Nanobody variants against a Trichococcus flavodoxin-like domain-containing protein

Target, a flavodoxin-like domain-containing protein from Trichococcus: MEIGIIVHSLTGNTLSVAERLQERLAADGHDVEIEQIKTIGEENTNENNSANIKLKSYPDPQAHDLLIIAGPVRGASASPVLKHYFSQVGQFENKPTLLFVTEFFPFPWMGGKNALKQMTALCEEHGADVIGSGVINWKNPRRERQIEDLLQQFSELAARMDQKIK

Starting nanobody (numbered sequentially along the chain): QLQLVESGGGLVQPGGSLRLSCEASGFTFSSYPMGWYRQAPGKQRELVAFIQRNGIGNYADSVKGRFTISRDNAKNTVYLQMNSLRPEDTAIYYCAAFLIIGNELTLYWGKGTPVTVSS

A model of the two together, with the target as the first chain:
């Protein structure tokens, strides 16, 4: 099936996980496109300044069969860039959606879980069907295990949705 | 030279309250997150409260709703308000600074302040 990954990435950490996910899902037989959202001008992000953000493009959340949305945690919250993206896109009713965030600090409760809660609420306000999510803690000694668990989880969820669509 | 000096520990009865303080020096306090760890006898040290540089606090499930972390950047001080204390909260409490230099996270610790919750 067609899978779109909409990703915001500041330092490349989130993008690197998205690229590994693309590789895994492509090896599973899906058609996977990464759509990196980028700001116009210098990214002067802080958690309170989403109203001044403009993006080079606003990927269509309905363009693919399965949607994956990912971004870094900023100030214990979803990134301002992603919040802005959600404010500019329309409804994507019943779109099966997977979410992940990258959190610099070692444990999910240090901000990543709150960021996922916010992203889940935003997706559901747009009518999405959030079917799974995960946090990658960049400074966790078991980061590679977290990533591999995410890849496995999303692979299984994508396969289940592919069977439902057929 | 980086220093973290905890104070405010002591003996308290169950249901009581304590306020821990940690004075920081030798680094730009307002630029980094801070946290409180605790270590009970025979147990591993665990992070119980974490505060972002913007003042947003996050908590381990074991203390959520009872403990409040806060910071005063003008005084280079982080606080832990501990309410509804239980015997299970008995531990040495350590202040921690989460310094980020390049892409590396380095934790710095104080000497700790003991807290005993006992009747």
């Amino acid at each position: 099936m067609e899978i779109g990954i909409i990703v915001h990435s500041l330092t490349g950490n989130t993008l690197s996980v998205a690229e590994r996910l693309q590789e895994r899902l492509a090896a599973d037989g899906h058609d996977v496109e990464i759509e990196q959202i980028k700001t116009i001008g210098e990214e002067n992000t802080n958690e309170n300044n989403s109203a001044n953000i403009k993006l080079k493009s606003y990927p269509d959340p309905q363009a693919h069969d399965l949607l994956i949305i990912a971004g870094p945690v900023r100030g214990a919250s979803a990134s301002p860039v992603l919040k802005h993206y959600f404010s500019q896109v329309g409804q994507f009713e019943n779109k099966p959606t997977l979410l992940f965030v990258t959190e610099f600090f070692p444990f999910p409760w240090m901000g990543g879980k709150n960021a996922l809660k916010q992203m889940t609420a935003l997706c559901e306000e747009h009518g999405a069907d959030v079917i799974g999510s995960g946090v990658i803690n960049w400074k966790n000694p078991r980061r590679e295990r977290q990533i591999e668990d995410l890849l496995q989880q999303f692979s299984e969820l994508a396969a289940r949705m592919d069977q439902k669509i057929k | 030279q980086l220093q973290l000096v905890e104070s405010g520990g002591g003996l308290v009865q169950p249901g009581g309250s304590l306020r821990l303080s940690c004075e920081a020096s030798g680094f730009t306090f307002s630029s980094y997150p801070m946290g409180w760890y605790r270590q009970a006898p025979g147990k591993q040290r665990e992070l119980v409260a974490f505060i972002q540089r913007n003042g947003i606090g996050n908590y381990a499930d074991s203390v959520k709703g009872r403990f409040t972390i806060s910071r005063d950047n003008a005084k280079n001080t982080v606080y832990l308000q501990m309410n509804s204390l239980r015997p299970e909260d008995t531990a040495i409490y350590y202040c921690a600074a989460f310094l980020i230099i390049g892409n590396e996270l380095t934790l710095y610790w104080g000497k700790g302040t003991p807290v005993t919750v006992s009747s």

All structures and effects on binding were computed, not measured.

1. The first mutant carried Y59V in the nanobody's CDR2. The starting design could not be placed reliably on the target, so Tyr59 had no assignable contacts. Predicted affinity increased greatly, and this mutant became the parent, the design on which the next replacement was made. Val59 only grazed Trp109 in a target helix, so the gain probably came from removing a bulky ring more than from adding a contact.

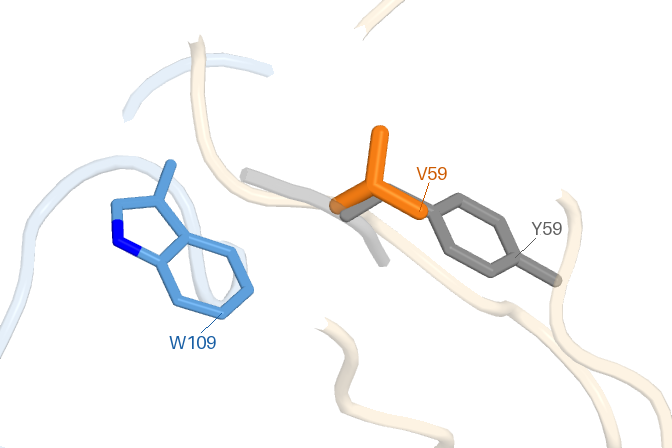
Y59V near target Trp109, with the old side chain in gray, the new one in orange and the target's residues in blue. Each close-up shows one of several predicted models, with close polar atoms joined by dashes; a bond that most other predictions lack is treated as absent in the text.

2. V59L lengthened the side chain that lay at the edge of target Trp109. The replacement was computed to be unfavorable, and Val59 stayed. Leu59 met Trp109 just as lightly, but nearby contacts shifted: binder Gln52 took over from Ile56 against target Ala76, and binder Asn54 lost its hydrogen bond to the target Gly75 backbone. The larger leucine may have nudged CDR2 out of position.

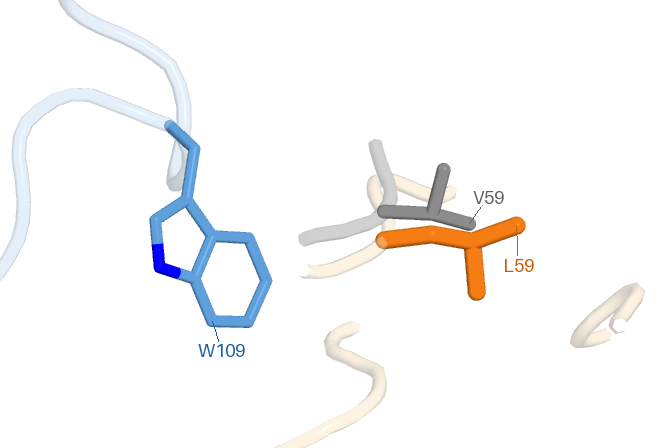
V59L beside target Trp109.

3. Q52R replaced a CDR2 glutamine that rested on Gly75 in a target loop. Predicted affinity decreased, so the parent was kept. Arg52 packed against target Gly75, Ala76 and Phe105, formed a salt bridge with Glu103 and hydrogen-bonded to the Met110 backbone. These extra contacts do not explain the loss, though burying a long, charged side chain may have cost more than they returned.

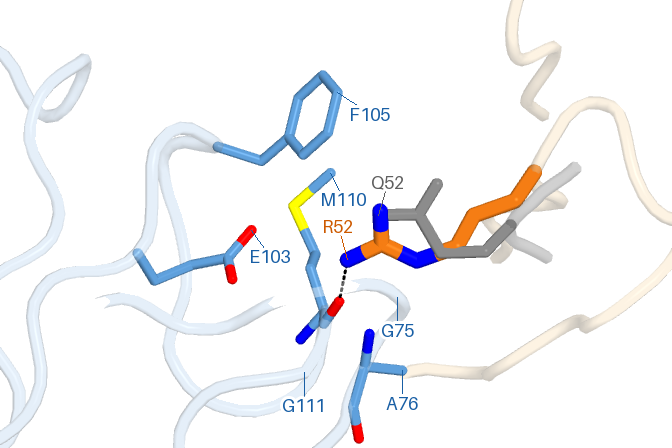
Q52R among target Gly75, Ala76, Glu103, Phe105 and Met110.

4. In CDR2, N54I exchanged the asparagine that hydrogen-bonded to the target Gly75 backbone for isoleucine. This was expected to reduce affinity sharply and was not carried forward. The mutant had no dependable binding pose. An isoleucine side chain cannot form hydrogen bonds, which suggests that the amide helped anchor the loop.

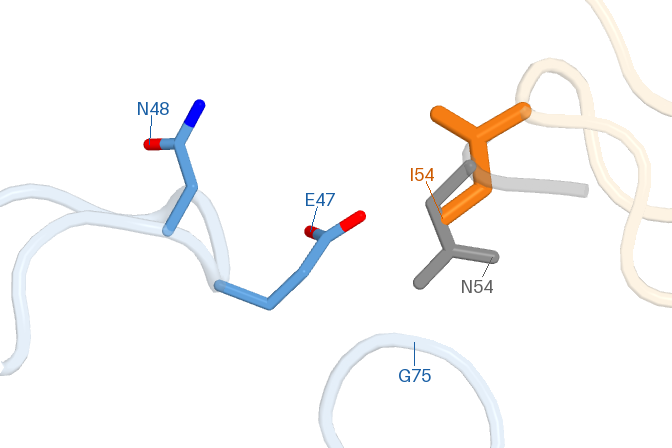
N54I with target Glu47, Asn48 and Gly75.

5. I100V trimmed a CDR3 residue that lay against Phe104 and Phe105 in a target loop. The replacement was computed to be favorable, and the mutant became the parent. Val100 still contacted both rings, so the contacts alone give no reason for the gain. Perhaps the shorter side chain fitted this hydrophobic surface with less strain.

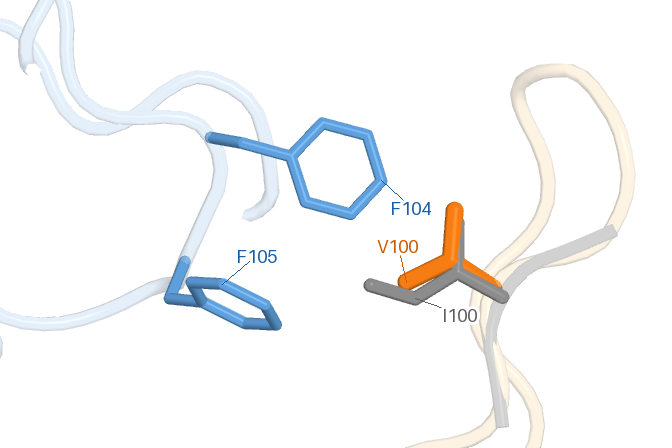
I100V next to target Phe104 and Phe105.

6. N103D put a negative charge on a CDR3 residue whose backbone hydrogen-bonded to target Lys139. Predicted affinity was essentially unchanged, and the parent retained Asn103. Asp103 made the same bond, as is reasonable for a main-chain interaction, and its charge brought no evident benefit.

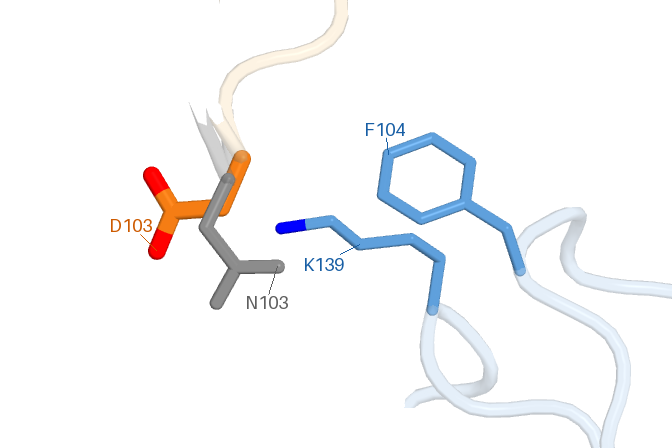
N103D with target Phe104 and Lys139.

7. E104D shortened a CDR3 glutamate that brushed target Lys139. Predicted affinity decreased, and Glu104 was kept. Asp104 had no persistent contact with the target. Since the charge was the same, the likely difference was reach, with the extra methylene of glutamate bringing the carboxylate closer to the lysine.

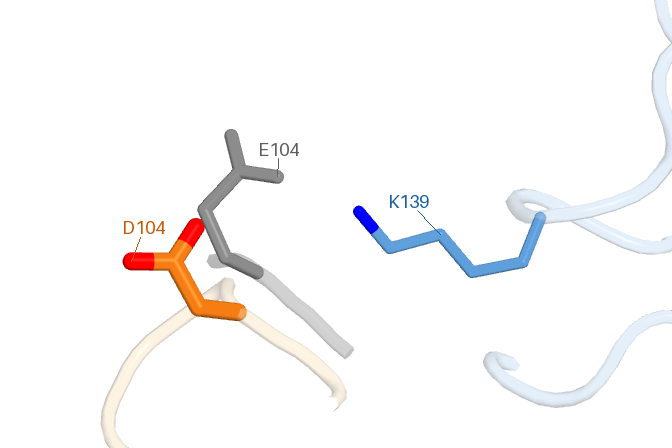
E104D near target Lys139.

8. F98I changed a CDR3 phenylalanine seated against target Phe105 and Met110. The mutant was computed to be unfavorable and was set aside. Ile98 no longer reached Met110 and only skimmed Phe105, which also lost its contact with Pro33 of the binder's CDR1. The broad aromatic ring probably filled this hydrophobic space in a way that isoleucine could not.

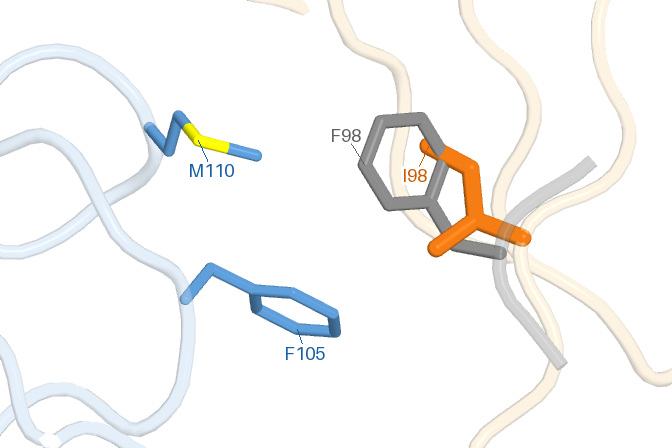
F98I beside target Phe105 and Met110.

9. F50R placed arginine at a CDR2 position where phenylalanine contacted target Phe105, Trp109 and Met110. Predicted affinity decreased steeply, leaving the parent as it was. No reliable pose emerged for the mutant. A charged group is costly to bury among aromatic and sulfur-containing side chains, and losing the ring probably hurt as well.

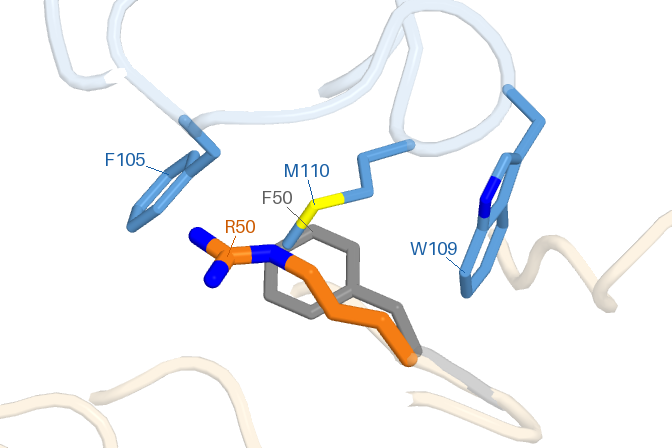
F50R laid onto the parent's pose, with target Phe105, Trp109 and Met110.

10. F50M swapped the same ring, with its contacts to target Phe105, Trp109 and Met110, for a flexible nonpolar side chain. This was computed to be strongly unfavorable, and Phe50 remained. Again the nanobody could not be positioned with confidence. Taken with the arginine result, this suggests that hydrophobicity alone was insufficient and that the flat, rigid shape of phenylalanine mattered.

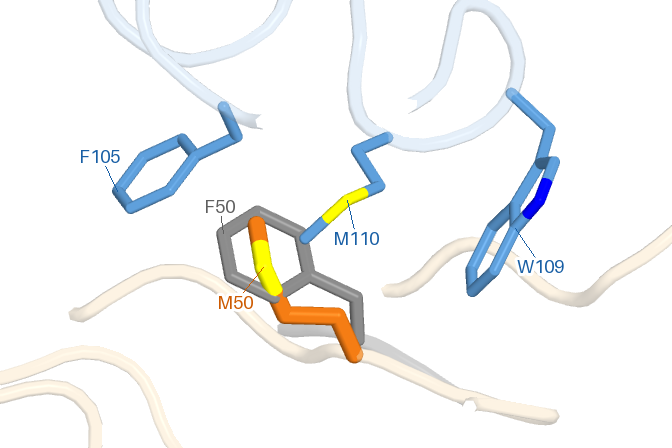
F50M with target Phe105, Trp109 and Met110.

11. R53A removed a CDR2 arginine that had no lasting contact with the target. The replacement was expected to reduce affinity and was dropped. Ala53 had no steady partner either. Elsewhere, binder Gln52 gained a contact with target Ala76, while binder Asp61 lost its salt bridge to target Lys113. The effect was presumably indirect, perhaps through loop shape or overall charge.

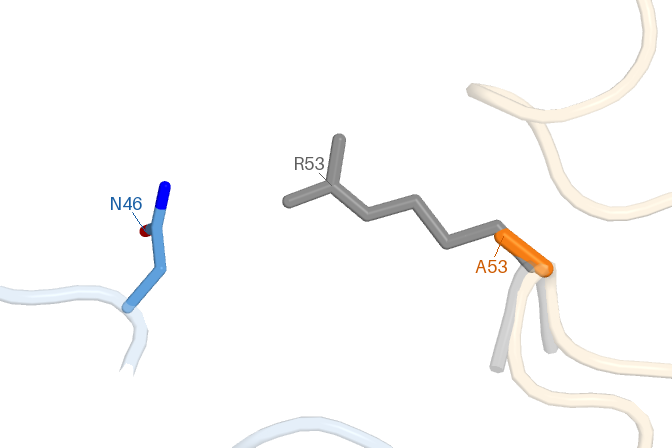
R53A with target Asn46.

12. N54I was next made in the parent carrying Val100, where Asn54 still hydrogen-bonded to the target Gly75 backbone. There was a large decrease in predicted affinity, and the parent stood. Ile54 made only glancing contact with Gly75, and new packing between binder Gln52 and target Ala76 did not compensate. The missing hydrogen bond was again the likely cause.

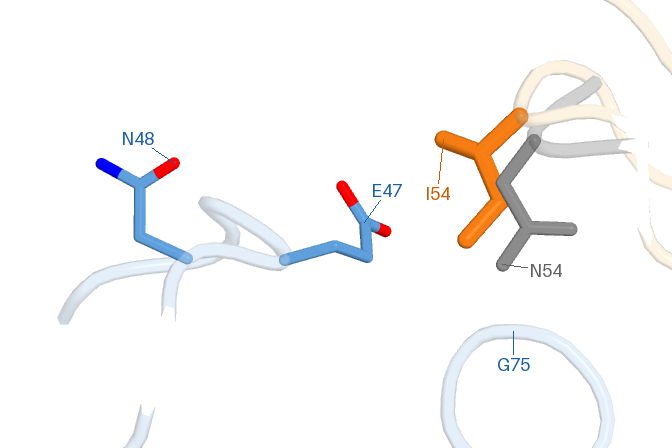
N54I shown with target Glu47, Asn48 and Gly75.

13. L105Y introduced tyrosine at a CDR3 position where leucine leaned on target Phe104 and Phe105. It was expected to enhance affinity, and this mutant became the parent. Tyr105 kept both contacts and extended to target Lys139. Binder Glu104 now formed a salt bridge with that lysine, and binder Gln52 settled against target Ala76. The ring plausibly suited its aromatic neighbors while steadying the lysine for charge pairing.

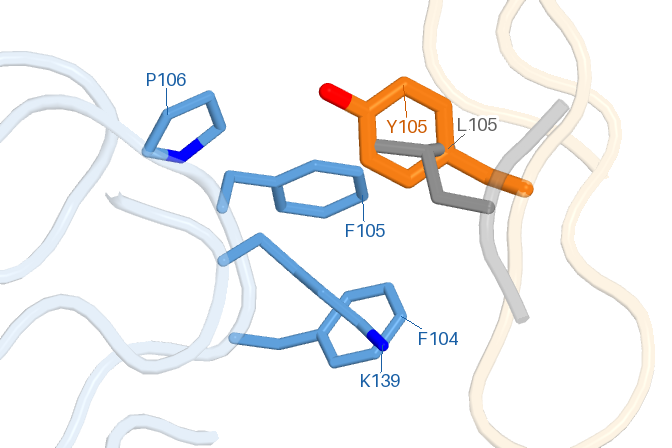
L105Y among target Phe104, Phe105, Pro106 and Lys139.

14. V59Y put tyrosine back where the CDR2 valine lightly touched target Trp109. The replacement was computed to be highly unfavorable, so Val59 was retained. Despite its size, Tyr59 also made only marginal contact with Trp109. Binder Gln52 gained a hydrogen bond to the target Met110 backbone and binder Asn58 packed against Met110, but the salt bridge from binder Asp61 to target Lys113 disappeared. As with leucine, extra bulk seemed to alter how CDR2 sat.

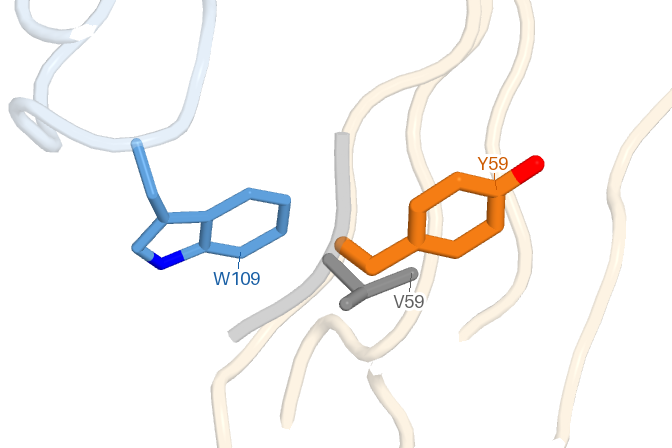
V59Y beside target Trp109.

15. N54S gave a smaller polar side chain to the CDR2 position that hydrogen-bonded to the target Gly75 backbone. Predicted affinity decreased, though less severely than with isoleucine, and Asn54 stayed. Ser54 scarcely reached Gly75 and did not keep the bond. Serine was probably better suited than isoleucine to this polar spot, but too short to stand in for the amide.

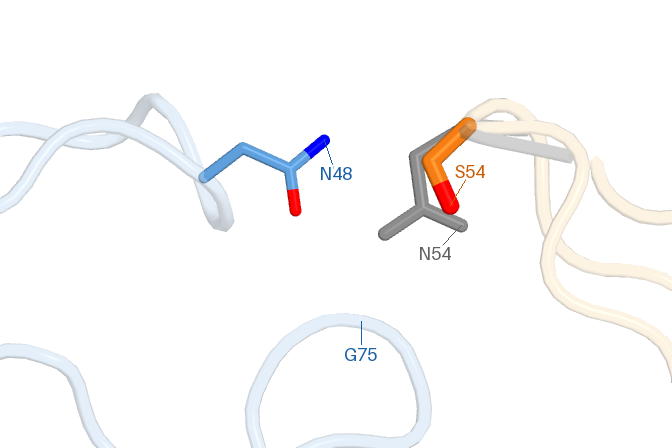
N54S near target Asn48 and Gly75.

16. Q52F replaced the CDR2 glutamine lying against target Gly75 and Ala76 with an aromatic residue. This was expected to reduce affinity greatly and was not adopted. Phe52 added contacts with target Phe105 and Met110, but binder Asn54 lost its bond to Gly75 and binder Phe98 lost its packing on Met110. Like arginine, phenylalanine touched more of the target yet fared worse, suggesting that large side chains crowd this position.

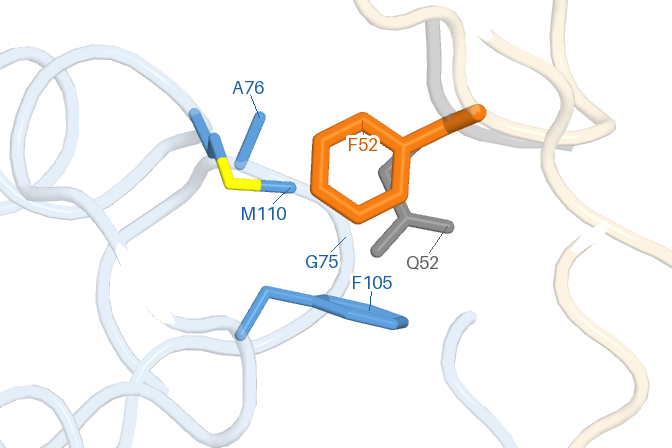
Q52F among target Gly75, Ala76, Phe105 and Met110.

The best design of the series carried Y59V, I100V and L105Y, with a confidently modelled interface and far higher predicted affinity than the start.

Its sequence: QLQLVESGGGLVQPGGSLRLSCEASGFTFSSYPMGWYRQAPGKQRELVAFIQRNGIGNVADSVKGRFTISRDNAKNTVYLQMNSLRPEDTAIYYCAAFLVIGNEYTLYWGKGTPVTVSS

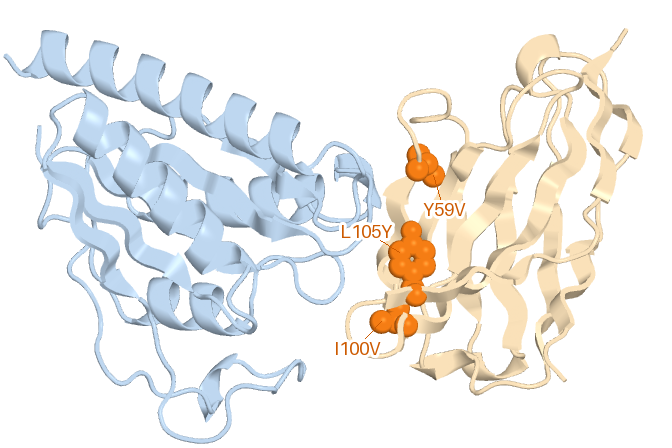
The final complex, with the target in pale blue, the nanobody in pale orange and the side chains that differ from the start as orange spheres.

The predictions favor a binder that covers the target's hydrophobic patch of Phe104, Phe105, Trp109 and Met110. On the nanobody, that means phenylalanine at 50 and 98, tyrosine at 105 and a compact valine at 100. Binder Pro33, Leu47, Asn58 and Ala60 also lined this patch, although they were not varied.

Around the patch, the predictions favor polar groups long enough to reach their partners: binder Asn54 for the target Gly75 backbone and binder Glu104 for target Lys139. The salt bridge from binder Asp61 to target Lys113 may also contribute. Binder position 103 bonded through its backbone and accepted either asparagine or aspartate, while Arg53 was preferred to alanine despite lacking a steady contact.

The changes to avoid, by these predictions, are added bulk at binder positions 52 and 59, where glutamine and valine did best, loss of the rings at 50 and 98, shorter side chains at 54 and 104, and a nonpolar one at 54.